# Design review: a nanobody against an Actinoplanes anti-sigma factor antagonist

Target, the anti-sigma factor antagonist from Actinoplanes: MLPAPLWSAQVAAHDHTHTVTITGELDLHGADALRLLLIAELDTGDLSTVIADLADVTFLDSAALGALIRAYQHADDTGRQFLVRNPSRPVQRILEITGVNDILNPPADIKE

Starting nanobody, numbered sequentially along the chain like the target: EVQLVESGGGLVQAGGSLRLSCVASGIDIEGAIMAWYRQPPGNERDWVATIFDDFPFSADSVKGRFTVSRDNAKNTLYLQMNSLEPEDTATYYCWDLHFRIWGQGTLVTVSS

Modelled complex:
């Protein structure tokens, strides 16, 4: 089996925003690859906002959440912006019970 | 067996300080996403603070007064509580995202 991960990502750039649409199950096996992808996107170009679109993410464990938090911290350290959007109900629950929802997925009525 | 054991609770005067400890066994807290919750008498458990690596996050109600930290060598999570108020009276619980386990709790009583 050539592809190892149970997930994929597609990047679309619109103006100064790169949206990474993620599909599938995010777990320990994909966490490092996800982190590196998001950091590479954050380091691209002069000004960037990176949005991780989680609409098609069916599973997210603690290792994958750690990758999202590291991407957030990297963005904050480098004067860029990282957000997640469209978490499924199970993923939303994880963001809420860990207390990081307001940082990673701020209210939709605020433009970032 | 994965176990979380809280300690350090007690009776303290308003304005005082306490440091709570959560000793973990069966899990390596390095790189884990761990949290403190509290349950005031007659109420539900409320999120207090979360830590992942060196990234602490706190509820607005305790921001500036409570600090979450950890000692990886002792496999211990800490909650430093300063400027305690009577409304901080609660049983404080340590929690781990990966295994979704709770400790037994440690009671903090803040008298006016």
């Amino acid at each position: 089996m050539l592809p190892a991960p149970l997930w994929s990502a597609q990047v679309a750039a619109h103006d100064h925003t790169h949206t990474v649409t993620i599909t599938g199950e995010l777990d320990l096996h994909g966490a490092d690859a996800l982190r590196l992808l998001l950091i590479a996107e954050l380091d691209t170009g002069d000004l960037s906002t990176v949005i991780a679109d989680l609409a098609d993410v069916t599973f997210l464990d603690s290792a994958a959440l750690g990758a999202l938090i590291r991407a957030y911290q990297h963005a904050d350290d480098t004067g860029r912006q990282f957000l997640v959007r469209n978490p499924s109900r199970p993923v939303q629950r994880i963001l809420e019970i860990t207390g990081v929802n307001d940082i990673l997925n701020p209210p939709a009525d605020i433009k970032e | 067996e994965v176990q979380l054991v809280e300690s350090g609770g007690g009776l303290v005067q308003a304005g005082g300080s306490l440091r709570l400890s959560c000793v973990a066994s069966g899990i390596d807290i390095e790189g884990a996403i761990m949290a403190w919750y509290r349950q005031p008498p007659g109420n539900e458990r409320d999120w207090v603070a979360t830590i992942f690596d060196d990234f602490p996050f706190s509820a607005d109600s305790v921001k500036g007064r409570f600090t979450v930290s950890r000692d990886n060598a002792k496999n211990t999570l800490y909650l430093q509580m300063n400027s305690l108020e009577p409304e901080d009276t609660a049983t404080y619980y340590c929690w781990d995202l990966h295994f979704r386990i709770w400790g037994q709790g440690t009671l903090v009583t803040v008298s006016s």

All structures here are computed, and every statement about binding is a prediction drawn from a modeled interface rather than a measurement.

## D53E and D54T

Both substitutions lie in the binder's CDR2, where Asp53 forms a salt bridge with target Arg70 and Asp54 has no lasting contact. Given D53E and D54T, the model expects improved binding, and this mutant becomes the parent sequence.

Glu53 keeps the salt bridge, while Thr54 makes no regular contact either. The longer acid may reach the arginine more comfortably, or losing a neighboring charge may suit the loop, but the two effects cannot be separated.

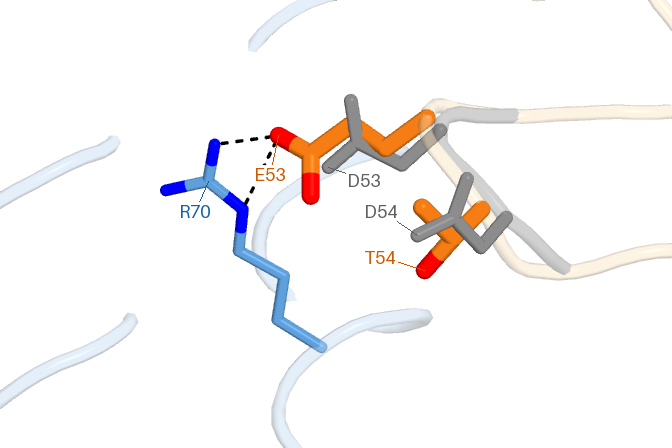
D53E and D54T near target Arg70, with old side chains in gray, new ones in orange and target residues in blue. Here and below, any dashes link polar atoms that lie close in one sampled model; a bond that most other predictions lack is treated as absent in the text.

## E53Y, F55V, F57L and L97A

In CDR2, Glu53 pairs with target Arg70, Phe55 rests on Gln73, and Phe57 covers Ile69, Val100 and Ile103. In CDR3, Leu97 meets target Ser62, Ile94 and Thr98. It would seem that these substitutions leave predicted affinity far lower, so the parent sequence stays.

The model cannot place the mutant reliably. Removing the charge partner while shrinking three hydrophobic side chains probably strips away too much of the interface.

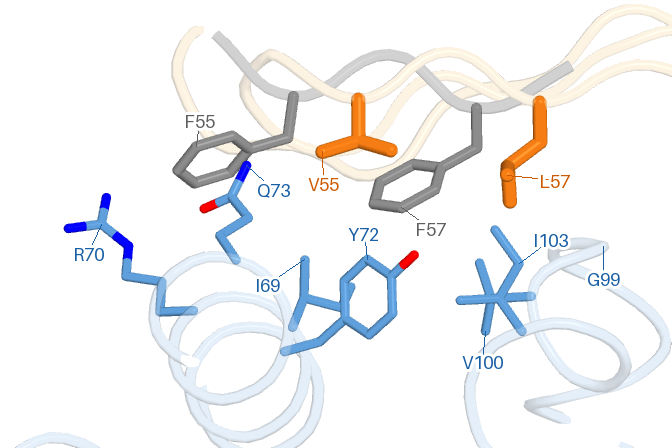
F57L and F55V with target Ile69, Gln73, Val100 and Ile103.

## F52Y, F55N, L97Y and R100G

CDR2 Phe52 lies against target Gly66, Ile69 and Arg70, and Phe55 against Gln73. CDR3 Leu97 contacts target Ser62, Ile94 and Thr98, while binder Arg100 only grazes Ile94 and Ile97. Carrying all four substitutions, the binder is predicted to be severely impaired relative to the parent sequence, and they are dropped.

No dependable complex emerges. The tyrosines and asparagine bring polar groups to largely nonpolar contacts, which could be costly if they find no hydrogen-bond partners. No single substitution can be blamed.

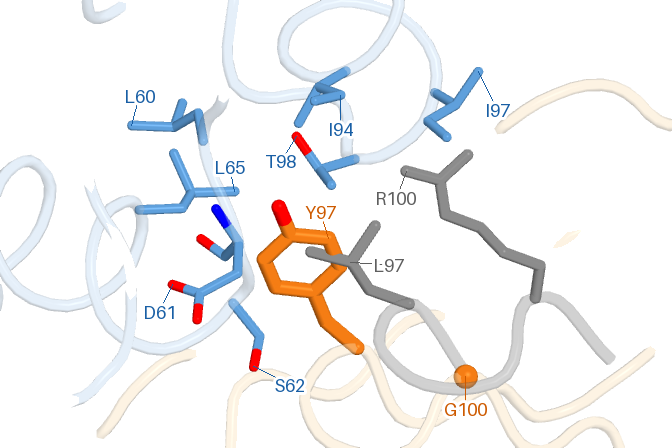
L97Y and R100G with target Ser62, Ile94, Ile97 and Thr98.

## F55I

This substitution replaces the CDR2 ring that leans on target Gln73 with a branched aliphatic side chain. The F55I mutant is predicted to bind more tightly than the parent sequence and takes its place.

Ile55 retains Gln73 and also reaches target Ile69. With binder Phe57 occupying the adjacent hydrophobic patch, a compact side chain may fit the remaining space better than another ring.

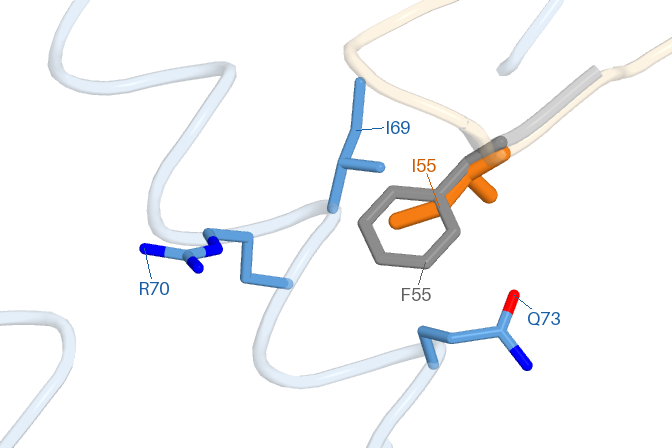
F55I with target Ile69, Arg70 and Gln73.

## F57N

Binder Phe57 in CDR2 now spans target Ile69, Tyr72, Val100 and Ile103. Given F57N, the model expects greatly diminished binding, and the parent sequence keeps its phenylalanine.

The mutant has no trustworthy docked arrangement. A small polar amide cannot cover this hydrophobic patch, and in this sequence apparently nothing else makes up for the lost ring.

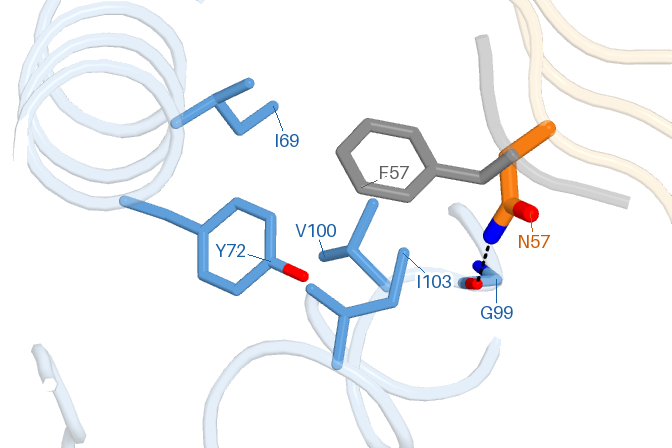
F57N with target Ile69, Tyr72, Val100 and Ile103.

## I33L and F52L

CDR1 Ile33 touches target Leu65, and CDR2 Phe52 sits over Gly66, Ile69 and Arg70. Exchanging both for leucine would seem to leave predicted affinity much lower, and neither is kept.

How this mutant would bind is unresolved, although both positions remain hydrophobic. Shape may be the issue: a helical glycine leaves room for a flat ring, which leucine imitates poorly. The altered branching at binder position 33 could also contribute.

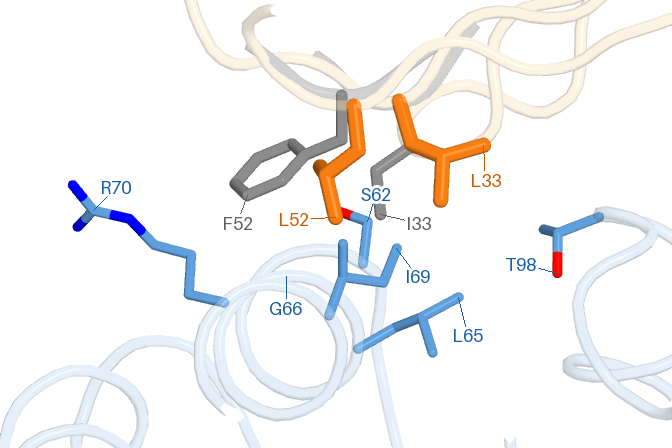
F52L and I33L, laid onto the parent sequence's pose, with target Leu65, Gly66, Ile69 and Arg70.

## I55F, P56K, F57N and L97F

In CDR2, Ile55 contacts target Ile69 and Gln73, Pro56 has no regular partner, and Phe57 covers Ile69, Tyr72, Val100 and Ile103. CDR3 Leu97 meets target Ser62, Ile94 and Thr98. Carrying these substitutions, the binder shows improved predicted binding, and all four pass into the new parent sequence.

Phe55 takes over the patch that Phe57 held. Asn57 hydrogen-bonds to the backbone of target Gly99 and touches Ile103, while Lys56 makes no lasting contact. Phe97 keeps the leucine's partners and adds target Leu65. Elsewhere, binder His98 settles against target Ser62, and framework Trp47 loses its contact with target Thr98.

F57N is damaging alone but is probably tolerated here because another ring covers the patch. Removing the proline may let the loop make that shift, although no mutant isolates the source of the gain.

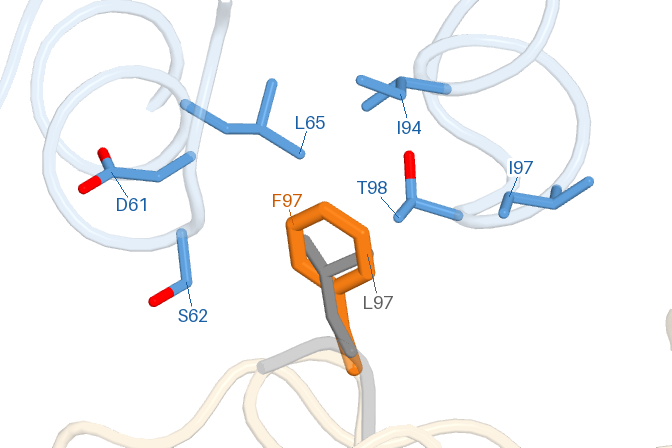
L97F with target Ser62, Leu65, Ile94 and Thr98.

## M34L

Binder Met34 in CDR1 has no sustained contact with the target. The M34L mutant is predicted to bind about as tightly as the parent sequence, which is retained.

Leu34 also stays out of the interface. This position usually points into the nanobody core, where a similar hydrophobic residue would be expected to change little.

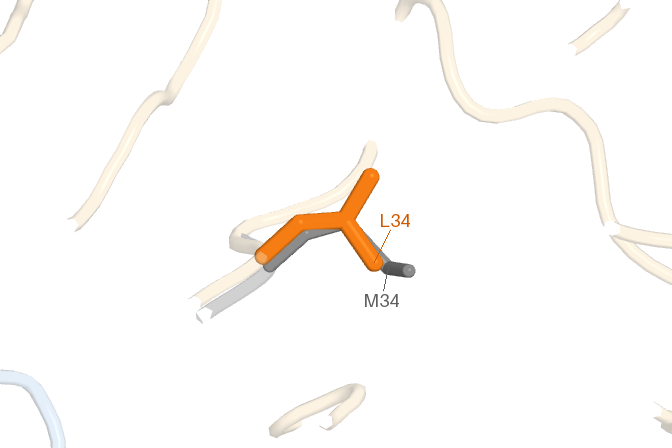
M34L, with no target residue close enough to draw.

## D28T and A32L

Neither Asp28 nor Ala32, both in the binder's CDR1, engages the target. Given D28T and A32L, the model expects essentially unaltered binding, so they are not adopted.

The new side chains find no partners. Neighboring binder Ile33 gains a contact with target Ile69, but this brings no evident benefit.

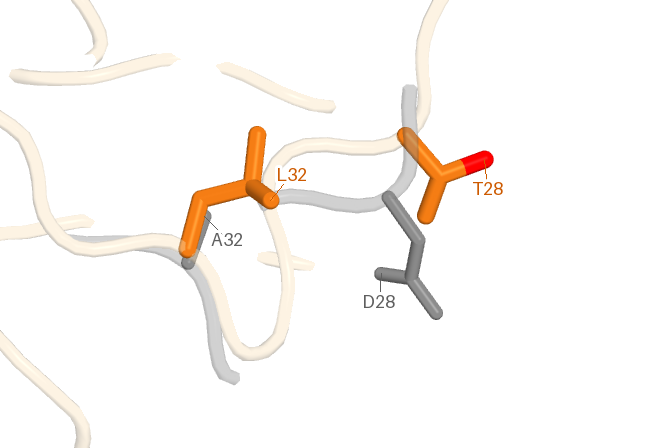
D28T and A32L, with no target residue within drawing range.

## F99N

Binder Phe99 is in CDR3 but holds no persistent contact with the target. It would seem that F99N leaves predicted affinity about where it was, and the parent sequence stands.

Asn99 is equally uninvolved. Losing a ring appears to cost little when that ring covers no target surface.

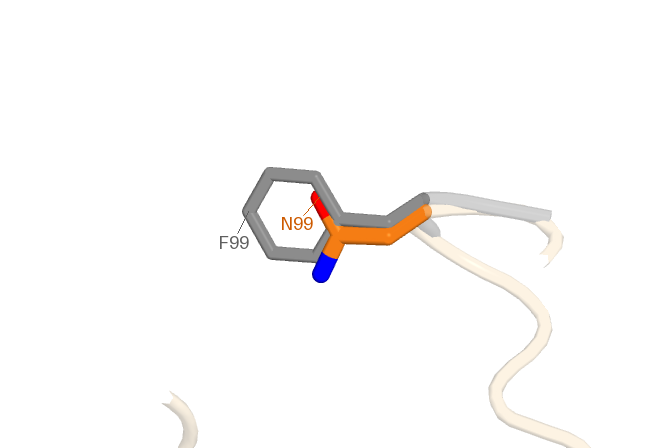
F99N, with no target residue near enough to show.

## T50E, E53R, T54S and N57I

All four sit in CDR2. Thr50 and Asn57 hydrogen-bond to the backbones of target Thr98 and Gly99 respectively, and Asn57 also touches Ile103. Glu53 pairs with target Arg70, and Thr54 brushes Gln73. Carrying these substitutions, the binder is greatly impaired in predicted binding, and the mutant is set aside.

It docks in a different pose. Glu50 now pairs with target Arg70, while Arg53 forms a salt bridge with Asp102, hydrogen-bonds to the Gly99 backbone and touches Ile103. Ser54 lies against target Thr98 with a backbone-to-backbone hydrogen bond, and Ile57 moves to Ser62 and Ala63. Rearranging the charges may drive this shift, and the new contacts apparently fail to replace the original fit.

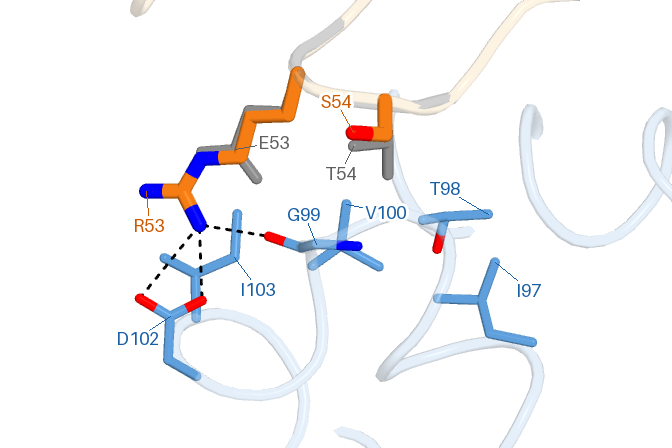
E53R and T54S, with the old binder laid onto the new pose, beside target Thr98, Gly99, Asp102 and Ile103.

## H98E

CDR3 His98 rests against target Ser62 and hydrogen-bonds to it. The H98E mutant is expected to bind about as well as the parent sequence and is not carried forward.

Glu98 keeps the contact but loses the hydrogen bond. That bond seems to contribute little, perhaps because water can satisfy the same groups.

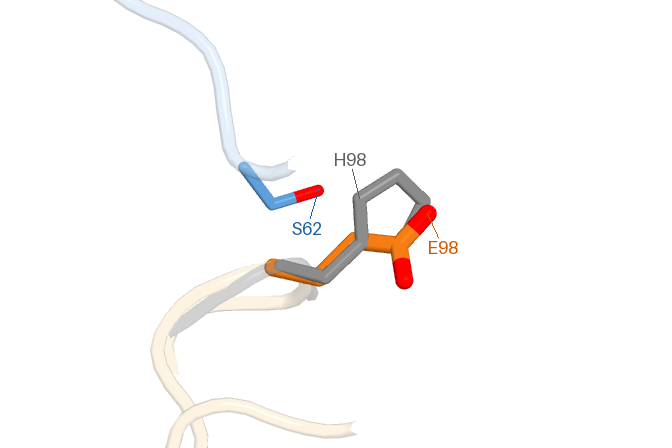
H98E beside target Ser62.

## I29L

Binder Ile29 in CDR1 has no stable partner on the target. Given I29L, the model expects much the same binding, and the parent sequence remains.

Leu29 makes no steady contact either, so the change in branching probably goes unnoticed at the interface.

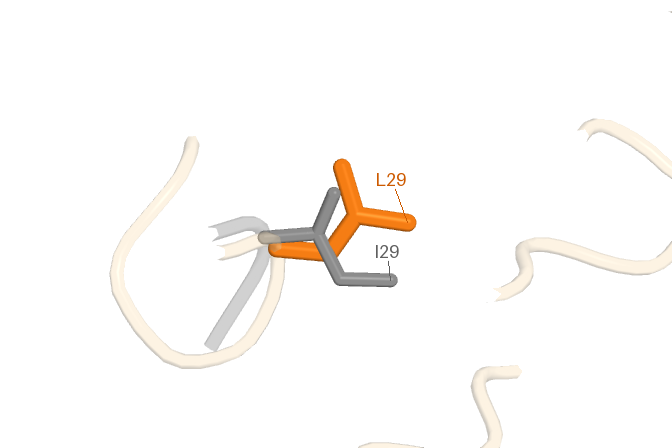
I29L, with no target residue close enough to appear.

## D28T, S58Y, H98K and F99N

Of these binder positions, only CDR3 His98 engages the target, touching and hydrogen-bonding to Ser62. CDR1 Asp28, CDR2 Ser58 and CDR3 Phe99 have no lasting contacts. The substitutions would seem to leave predicted affinity roughly level, and none is retained.

Lys98 touches target Ser62 without the hydrogen bond, and the others remain unengaged. Together with H98E, this suggests that binder position 98 accepts either charge.

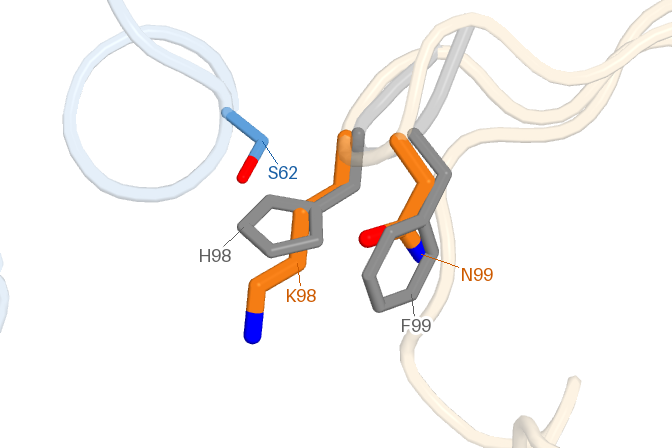
H98K and F99N with target Ser62.

## T50E and F55L

In CDR2, Thr50 hydrogen-bonds to the backbone of target Thr98, and Phe55 covers Ile69, Tyr72, Val100 and Ile103. Carrying T50E and F55L, the binder is predicted to bind far more weakly than the parent sequence, which stays in place.

The model settles on no reliable orientation. Glutamate lacks threonine's hydroxyl donor and brings a charge near the target backbone, while leucine may be too small for the patch now that binder Phe57 is gone. Either could account for the loss.

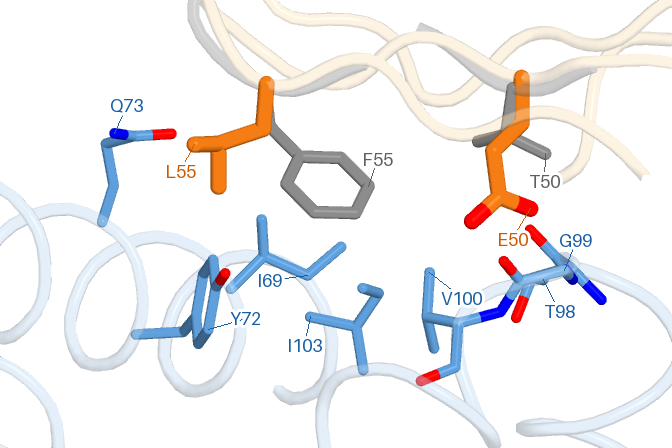
F55L and T50E, laid onto the parent sequence's pose, with target Ile69, Tyr72, Thr98, Val100 and Ile103.

## F97K

CDR3 Phe97 nestles among target Ser62, Leu65, Ile94 and Thr98. The F97K mutant is predicted to bind much less tightly than the parent sequence and is discarded.

Lys97 keeps only target Thr98, and binder His98 loses both its hydrogen bond and its contact with Ser62. A flexible, charged side chain likely fills this mostly nonpolar site poorly and loosens the adjoining loop.

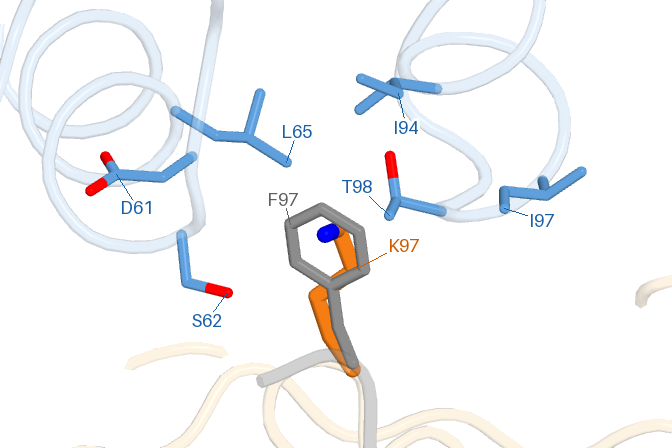
F97K with target Ser62, Leu65, Ile94 and Thr98.

## F55R

CDR2 Phe55 is the ring covering target Ile69, Tyr72, Val100 and Ile103. Given F55R, the model expects sharply diminished binding, so the parent sequence is kept.

No convincing complex is found. Arginine is large, but its charged tip is poorly suited to burial among these side chains. As with F57N alone, the patch probably loses its cover with nothing to replace it.

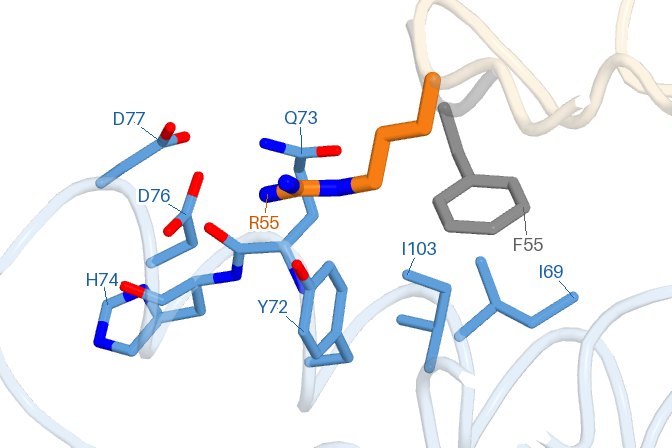
F55R, laid onto the parent sequence's pose, with target Ile69, Tyr72, Gln73 and Ile103.

## The best design and what the target wants

The best design carries D53E, D54T, P56K, F57N and L97F, with position 55 back at its original phenylalanine. Its modeled interface is confident, and its predicted binding is far better than that of the starting nanobody.

Its sequence is: EVQLVESGGGLVQAGGSLRLSCVASGIDIEGAIMAWYRQPPGNERDWVATIFETFKNSADSVKGRFTVSRDNAKNTLYLQMNSLEPEDTATYYCWDFHFRIWGQGTLVTVSS

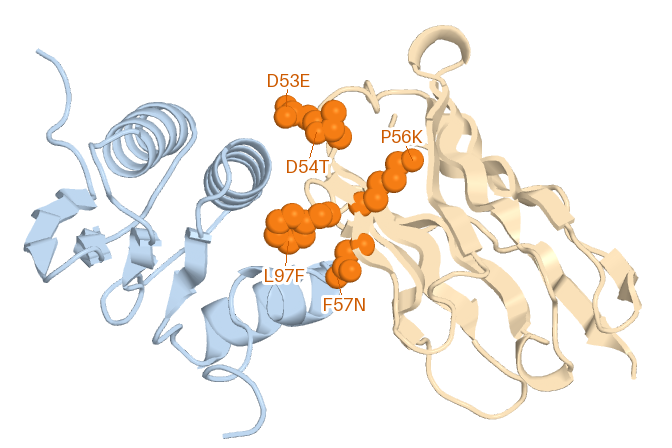
The whole final complex, with the target in pale blue, the binder in pale orange and side chains that differ from the start as orange spheres.

The predictions favor hydrophobic cover at two sites. The target patch of Ile69, Tyr72, Val100 and Ile103 wants a phenylalanine, supplied from binder position 57 or, in the best design, from 55. The site formed by target Ser62, Leu65, Ile94 and Thr98 accepts leucine or phenylalanine at binder position 97, with the ring reaching further. Binder Phe52, over target Gly66, Ile69 and Arg70, is also worth keeping, although it is only ever changed alongside other residues.

Around these, the favored designs keep an acid at binder position 53 for target Arg70. Binder Tyr37, Thr50 and Asn57 hydrogen-bond to the backbones of target Ile97, Thr98 and Gly99 respectively. Binder Ile33, Trp47 and Trp95 add nonpolar contacts, though Tyr37 and both tryptophans are untested. The substitutions tried at binder positions 28, 29, 32, 34, 58, 98 and 99 make little predicted difference.

The predictions argue against a positive charge at binder position 55 or 97, against combinations that put glutamate at 50 or remove the acid at 53, and against taking the ring off the target's Ile69 patch unless another ring moves in.